# Antibody mutations against an acyl carrier protein

The target is the acyl carrier protein from Ilumatobacter sp.

Target sequence: MDADALRAELRSFIATNFLFADVSSVDDEASLLTSGVIDSTGAMELISHLEELLGTSFPDDALVADNFDSVDKMLAFATPFLQ

Starting antibody Fv, numbered sequentially along each chain: VH: EVQLVESGGGLVKPGGSLKLSCTASGFTFSSNAMSWVRQTPEKRLEWVAFIRARGDKTYYPDTVKGRFTISRDNAENTLYLQMSSLKSEDTAIYYCARDLVTSSSYWGLGTTLTVSS VL: DIQMTQSPSSLSASLGGRVTITCKASQDIRDNLAWYQHKPGKGPRLLIHYTSYLLPGIPSRFSGSGSGRDYSFSISNLEPEDVATYYCLQYYSLFSFGAGTKLELK

Predicted complex (target, then binder):
């Protein structure tokens, strides 16, 4: 899976699983938590989906907002696991 | 192997009720949002219910709102659709579907509901 | 509710040819548009999501494009296995399918 395919997958996952206020699309750089698109439980659902896509389990110390609070941050974090 | 197996379809008179079940295996059911989608005799696909992985939020189109209730039992890996006040236009094949728009998308083979006098 | 207008309702085309199907949304759906293939006796199969991104295992002869309210899906180098009904699906706000396009080979 390349980075563009992962980006599309994350956008689609957010759109279908976090239907707050009937709007689920956000810019890739926008904070998912601050924007109210997800809460902490939603963040864990998103992390679990990313683990499934990459075929891995992230260490507990990597589960921080700097790694997962936007599509762009998730892609940057996930880049070493691609291929 | 991922499996979604729908059951509970049948013939019902208008105004009747029926509960569909969908048993899931081969994946972590509690981590996946689920939907019911139906195919009408005219071959239209219509989304009819959505439930988040935790079961904490549900959504419906106006056509079934107030008549259909989606629920899940994550301990039993089972999705449900309770249908009441059934109408002839509810006649369809009902599919249980995991995620409609990601690479995790998977559909069962469906169960048929016929609403006829 | 978002309405999806899918055209045409049916197509007939030759092997090796190219077809294009369109969907128009009643409002801007910000690229939240998927394409499904459905064959009798099988569950529907997701081909494309987020307008243009192929799912794993989907041949590159399938493609999607569009923005705003206007979206297109194309199949090039048509093969017998492409005989199916195709549906667009918007997922910007809840879910709405297009009416479907039945593809046949002449």
């Amino acid at each position: 899976m390349d980075a563009d395919a992962l980006r599309a997958e994350l956008r689609s996952f957010i759109a279908t699983n976090f239907l707050f206020a009937d709007v689920s699309s956000v810019d890739d750089e926008a904070s998912l938590l601050t924007s109210g698109v997800i809460d902490s439980t939603g963040a864990m659902e998103l992390i679990s989906h990313l683990e499934e896509l990459l075929g891995t389990s992230f260490p507990d110390d990597a589960l921080v907002a700097d790694n997962f609070d936007s599509v762009d941050k998730m892609l940057a974090f996930a880049t070493p696991f691609l291929q | 192997e991922v499996q979604l197996v729908e059951s509970g379809g049948g013939l019902v008179k208008p105004g009747g009720s029926l509960k569909l079940s969908c048993t899931a295996s081969g994946f972590t059911f509690s981590s996946n949002a689920m939907s019911w989608v139906r195919q009408t005799p005219e071959k239209r696909l219509e989304w009819v219910a959505f439930i988040r992985a935790r079961g904490d939020k549900t959504y419906y189109p106006d056509t079934v709102k107030g008549r259909f209730t989606i629920s899940r039992d994550n301990a039993e890996n089972t999705l449900y659709l309770q249908m009441s006040s059934l109408k002839s236009e509810d006649t369809a094949i009902y599919y249980c579907a995991r995620d409609l728009v990601t690479s995790s998308s998977y559909w069962g083979l469906g169960t048929t509901l016929t609403v006829s006098s | 509710d978002i309405q999806m207008t899918q055209s045409p309702s049916s197509l007939s085309a030759s092997l090796g040819g190219r077809v294009t199907i369109t969907c128009k949304a009643s409002q801007d759906i910000r690229d939240n548009l998927a394409w499904y293939q459905h064959k009798p006796g099988k569950g529907p199969r997701l081909l494309i999501h987020y307008t243009s991104y192929l799912l794993p295992g989907i041949p590159s002869r399938f493609s999607g494009s569009g923005s705003g309210r206007d979206y297109s899906f194309s199949i090039s180098n048509l093969e017998p296995e492409d005989v199916a009904t195709y549906y667009c699906l918007q997922y910007y706000s809840l879910f709405s399918f297009g009416a479907g396009t039945k593809l046949e080979l002449k």

All structures and binding outcomes here are computed predictions, and none has been measured in an assay.

## Light Y91H

The starting binder is altered by light Y91H, and its predicted grip on the target loosens. The mutation puts a smaller, more polar ring in CDR-L3. Neither version has a reliable placement on the target, so contacts cannot explain the decline. The starting design remains the running best.

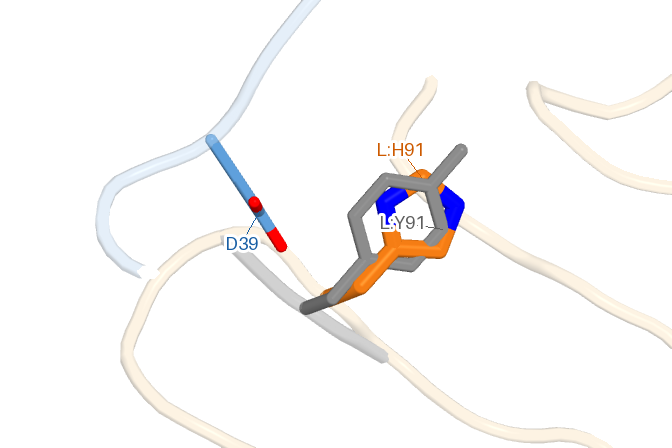
Light Y91H near target Asp39, with the old binder laid onto the new pose and, as in all close-ups, the old side chain gray, the new one orange and target residues blue. These views use one predicted model apiece and draw its polar contacts as dashes; a bond that most other predictions lack is treated as absent in the text.

## Heavy R52V

If we introduce heavy R52V, we see looser predicted binding. A long, positive side chain in CDR-H2 becomes a short, hydrophobic one. Losing positive charge may be costly against this acidic target, but both poses are too uncertain to tell. Heavy Arg52 stays.

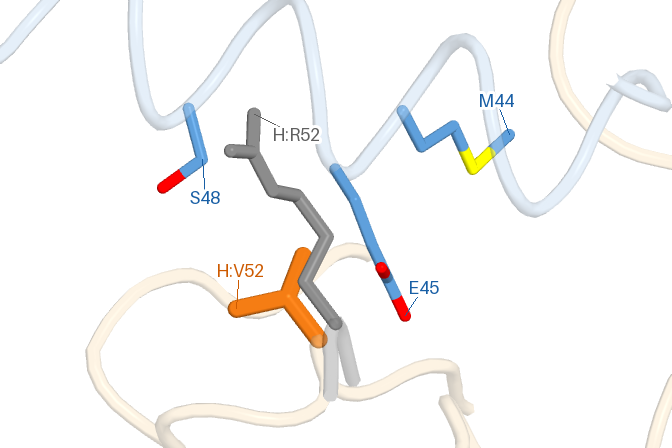
Heavy R52V near target Met44, Glu45 and Ser48, with the old binder laid onto the new pose.

## Light L94G

It seems that light L94G, placed in the running best, favors predicted binding. The antibody now has a credible pose, in which light Gly94 of CDR-L3 brushes target Phe20 and Ala21. Glycine has no side chain and allows unusual backbone angles, so it may let this loop settle closer to the target's loop. This candidate becomes the running best.

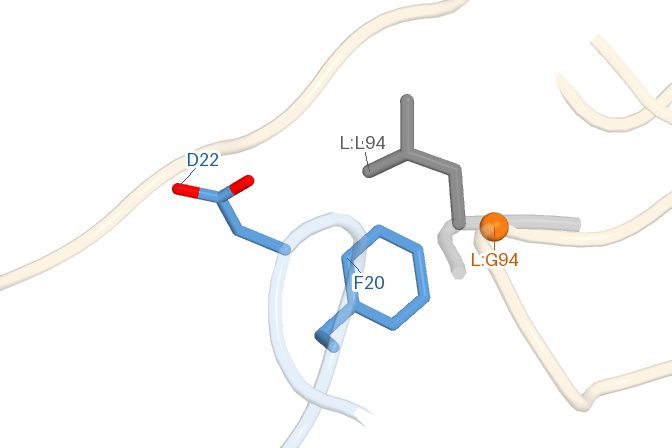
Light L94G beside target Phe20 and Asp22.

## Heavy S103P and light R30K

The candidate assessed here carries heavy S103P and light R30K, and its predicted binding is far weaker than that of the running best. Beforehand, heavy Ser103 in CDR-H3 hydrogen bonds to target Glu9 through both backbone and side chain, while light Arg30 in CDR-L1 only grazes target Ser25. Afterward, the pose is unreliable.

Proline lacks a backbone NH to donate and restricts the loop's shape, making it the likelier cause, though the pair cannot be separated. Neither mutation is kept.

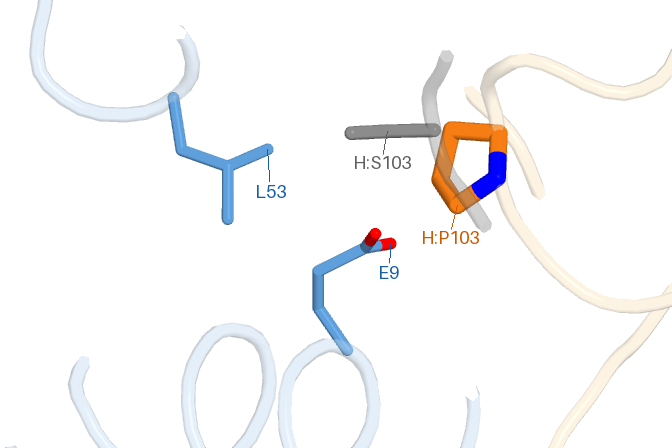
Heavy S103P beside target Glu9 and Leu53.

## Heavy S104N

Heavy S104N leaves the antibody about as good a binder in the prediction. In CDR-H3, heavy Ser104 makes only faint contact with target Glu9 and His49, whereas the longer asparagine hydrogen bonds to that histidine. A new hydrogen bond need not be a net gain, since both partners must give up bonds to water. The running best keeps serine.

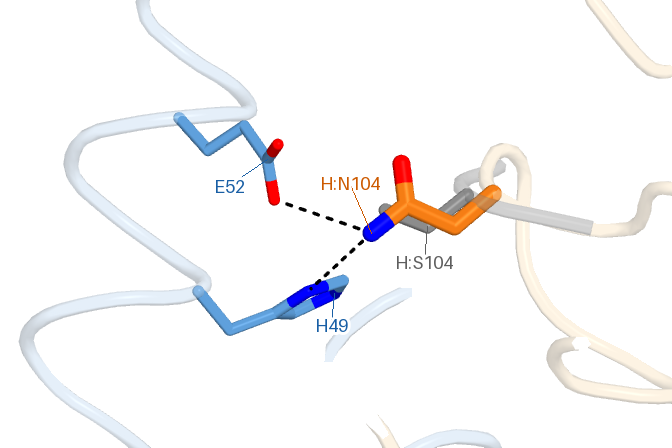
Heavy S104N beside target His49 and Glu52.

## Light F95Y

The binder is altered by light F95Y, and its modelled grip tightens greatly. Both rings rest against target Thr16 and Phe20 from CDR-L3. Elsewhere, heavy Arg54 loses a hydrogen bond to target Thr41, and heavy Val101 loses its packing against target Ser12.

These contacts do not explain so large a gain. The added hydroxyl may suit a partly exposed site or help shape the loop. Light Tyr95 joins the running best.

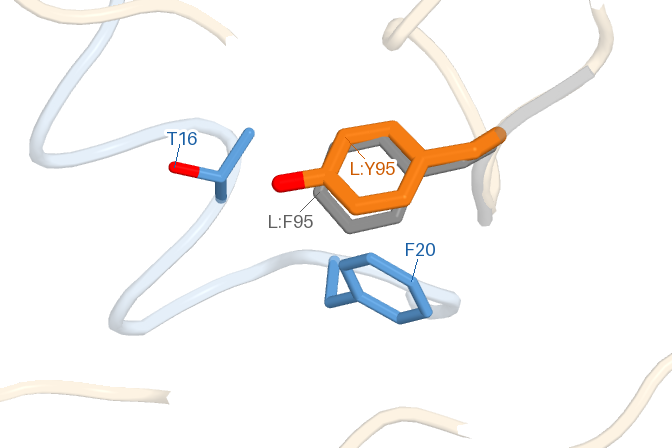
Light F95Y beside target Thr16 and Phe20.

## Light Y92I

If we introduce light Y92I, predicted binding holds steady. Light Tyr92 in CDR-L3 lies against target Val23 and hydrogen bonds to its backbone. Isoleucine cannot make that bond and only skims target Phe20 and Val23. The tyrosine's contacts therefore appear dispensable here, but with nothing gained, the running best is unchanged.

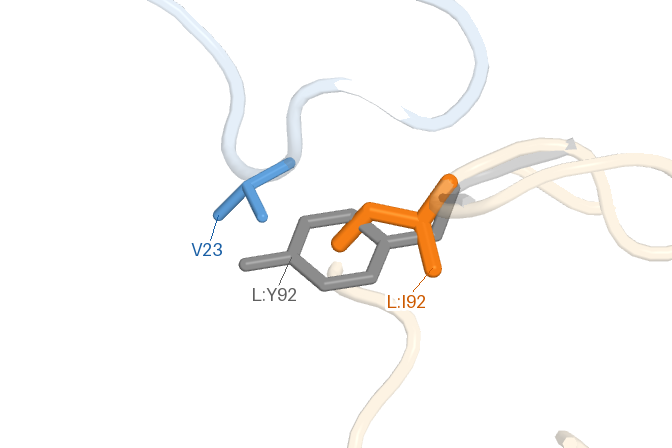
Light Y92I beside target Val23.

## Heavy D99L and light Y91H

It seems that heavy D99L and light Y91H together are highly unfavorable to predicted binding. In the running best, heavy Asp99 in CDR-H3 lightly contacts target Phe13 and Asn17. Light Tyr91 hydrogen bonds to target Ser12 and nestles against Ser12, Ala15 and Thr16 on the same helix. The mutant has no dependable pose.

Histidine may be too short to reproduce those contacts, and it also fares worse alone in the starting design. Replacing a charged residue with leucine could add to the loss. Both mutations are dropped.

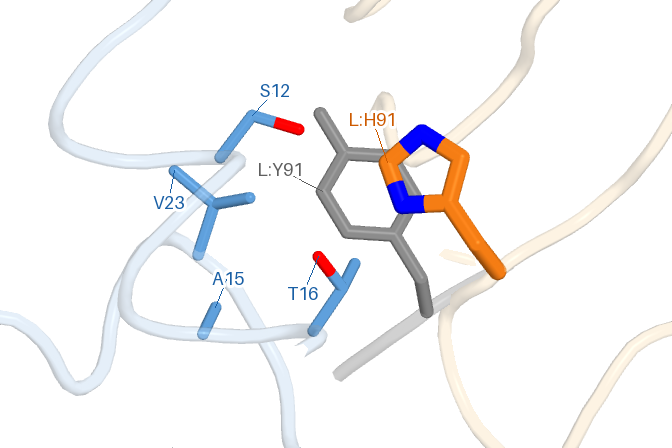
Light Y91H beside target Ser12, Ala15, Thr16 and Val23.

## Heavy F50G and light Y92T

The candidate with heavy F50G and light Y92T is predicted to bind more weakly than the running best. Heavy Phe50 in CDR-H2 presses against target Phe20, which glycine scarcely reaches. Light Thr92 loses the tyrosine's bond and packing at target Val23, merely grazing it and Ser24.

The interface also shifts. Heavy Val101, light Tyr91 and light Tyr95 stop packing against target Thr16, while heavy Asp99 starts to. Heavy Ala33 gains packing and a backbone hydrogen bond with target Asn17. Since light position 92 tolerates isoleucine, the missing heavy-chain ring is the likelier, though unproven, cause. Neither mutation is kept.

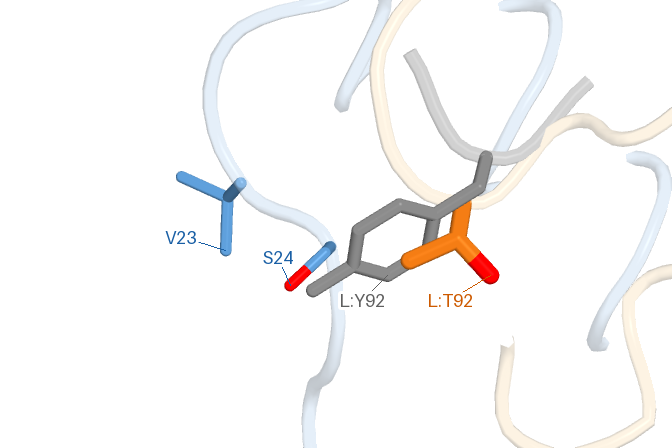
Light Y92T beside target Val23 and Ser24.

## Heavy S104L and light Y91F

Heavy S104L with light Y91F leaves the antibody a far weaker predicted binder. In the running best, heavy Ser104 now hydrogen bonds to target His49, and light Tyr91 bonds to target Ser12 while lying along its helix. Both mutations remove a hydroxyl, and the pose becomes uncertain. Losing either polar contact, or both, could be responsible. The pair is discarded.

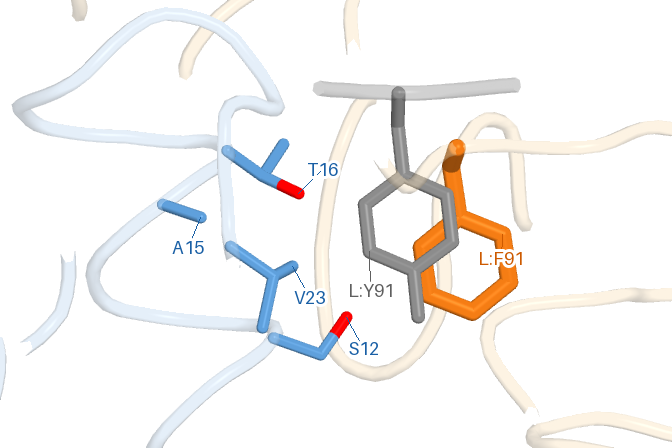
Light Y91F beside target Ser12, Ala15, Thr16 and Val23.

## Light Y95K

The binder is altered by light Y95K, and its computed grip loosens. Lysine still lies against target Thr16 and Phe20, but the surroundings rearrange. The salt bridge to target Asp39 passes from heavy Arg54 to heavy Arg52. Heavy Phe50 gains packing with target Asn17, and heavy Val101 with target Ser12. Heavy Ser104 loses its bond to target His49, and light Tyr91 its packing with target Thr16.

As tyrosine outperforms both phenylalanine and lysine, the site seems to favor a ring with a polar tip. Light Tyr95 stays.

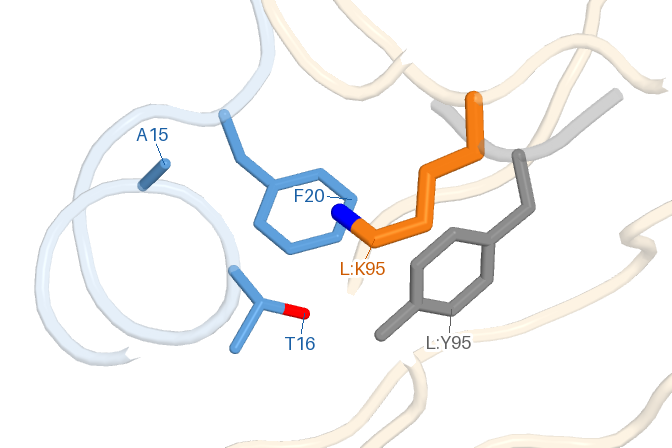
Light Y95K beside target Ala15, Thr16 and Phe20.

## Heavy S103A and light S52K

If we introduce heavy S103A and light S52K, we see tighter predicted binding. Heavy Ala103 gives up serine's side-chain hydrogen bond to target Glu9 but keeps the backbone one. Light position 52 in CDR-L2 has no lasting target contact before or after, and light His49 loses a hydrogen bond to target Ser12.

The contacts do not account for the gain. Lysine might attract the acidic target from a distance, or alanine might fit better, but neither is tested alone. Both enter the running best.

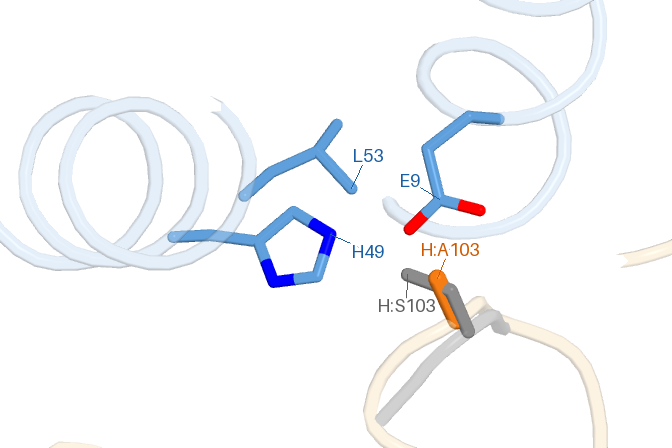
Heavy S103A beside target Glu9, His49 and Leu53.

## Heavy R54G

It seems that heavy R54G is of little consequence for predicted binding. Heavy Arg54 in CDR-H2 forms a salt bridge with target Asp39 and leans on target Thr41, while glycine just brushes target Glu45. Heavy Arg52 gains a hydrogen bond to the backbone of target Asn17, and light Tyr50 loses one to target Arg11. The salt bridge may contribute little, or the new bond may compensate. The running best retains arginine.

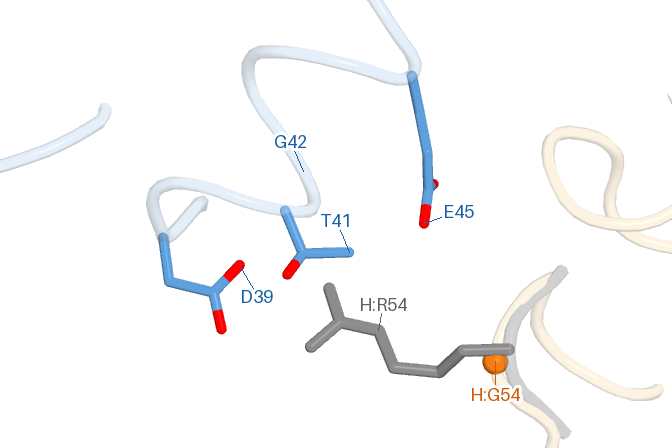
Heavy R54G beside target Asp39, Thr41, Gly42 and Glu45.

## Heavy R54F

The heavy R54F candidate has predicted binding on par with the running best. Phenylalanine preserves the packing with target Thr41 but cannot form the salt bridge to target Asp39. Heavy Arg52 now pairs with target Glu45 and rests against target Phe18, and heavy Ala53 also packs against that glutamate. With three very different residues faring alike, heavy position 54 looks permissive, perhaps because its neighbors adjust. The mutation is not carried forward.

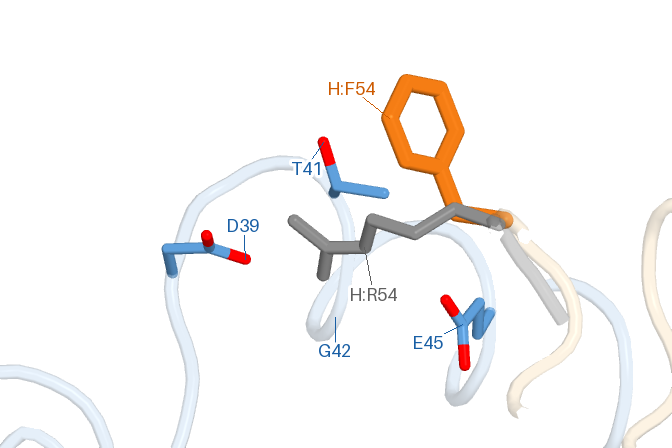
Heavy R54F beside target Asp39, Thr41, Gly42 and Glu45.

## Light H49G and light S93G

Light H49G with light S93G leaves the antibody a weaker binder in the model. Light His49, a framework residue, sits against target Ala8 and Glu9, and glycine keeps neither contact. In CDR-L3, light Ser93 grazes target Phe20 and Ala21, and its replacement grazes only Phe20.

Light Tyr53 gains packing with target Ala5, but light Tyr92 loses its bond to target Val23, and light Gly94 loses a backbone-to-backbone hydrogen bond with target Phe20. Lost packing or a floppier loop with two adjacent glycines could explain the decline. Both mutations are dropped.

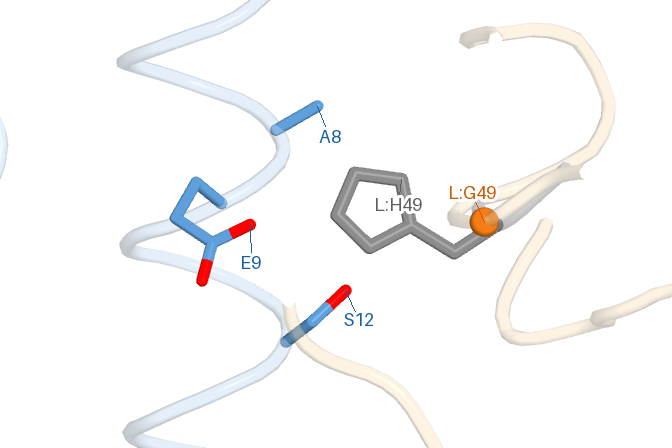
Light H49G beside target Ala8, Glu9 and Ser12.

## Heavy T102S

The binder is altered by heavy T102S, and its predicted grip loosens. Heavy Thr102 in CDR-H3 fits against target Ser12 and Phe13, whereas serine, one methyl group smaller, holds only Phe13. Heavy Ala33 gains a backbone hydrogen bond to target Asn17, and light Tyr92 loses its bond to target Val23. The methyl probably helps fill the space against the helix, so threonine stays.

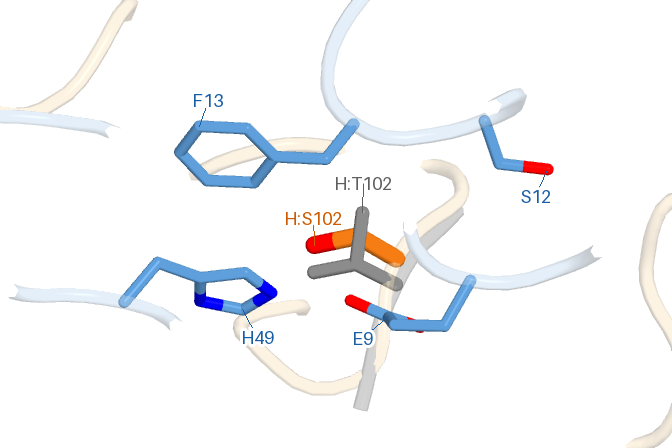
Heavy T102S beside target Glu9, Ser12, Phe13 and His49.

## The final design

The best design overall carries light L94G, light F95Y, light S52K and heavy S103A. It is predicted to bind far better than the starting design, with moderate confidence in the modelled interface.

Final sequence: VH: EVQLVESGGGLVKPGGSLKLSCTASGFTFSSNAMSWVRQTPEKRLEWVAFIRARGDKTYYPDTVKGRFTISRDNAENTLYLQMSSLKSEDTAIYYCARDLVTASSYWGLGTTLTVSS VL: DIQMTQSPSSLSASLGGRVTITCKASQDIRDNLAWYQHKPGKGPRLLIHYTKYLLPGIPSRFSGSGSGRDYSFSISNLEPEDVATYYCLQYYSGYSFGAGTKLELK

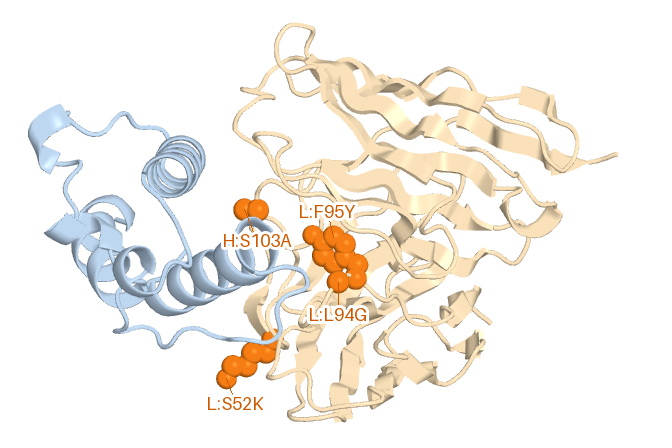
The whole final complex, with the target pale blue, the binder pale orange and side chains that differ from the start as orange spheres.

## What this target wants from a binder

The predictions favor aromatic side chains around target Phe20, supplied by heavy Trp47, Phe50 and Tyr59 and light Tyr95. Tyrosine is the best residue tried at light position 95. Beside it, glycine is preferred to leucine at light position 94, where the backbone bonds to target Phe20.

Along the target's first helix, they favor close packing with well-placed hydrogen bonds. Light Tyr91 offers a ring and a hydroxyl at target Ser12, heavy Thr102 a methyl-bearing side chain at target Ser12 and Phe13, and heavy Ala103 a backbone bond to target Glu9. Light His49, Tyr50 and Tyr53 cover target Ala8, while heavy Val101 meets target Thr16 and heavy Asp99 bonds to target Asn17.

At heavy position 104, a small polar residue, serine or asparagine, suits target His49. Heavy Arg98 and Arg54 form salt bridges with target Glu52 and Asp39, though the first is untested and the second replaceable. Light position 92 also has some freedom.

The predictions argue against histidine at light position 91, lysine at light 95, serine at heavy 102 and, less certainly, valine at heavy 52. With evidence only from paired mutations, they also discourage proline at heavy 103, replacing the polar groups at heavy 99, heavy 104 or light 91 with hydrophobic ones, and glycine at heavy 50, light 49 or light 93.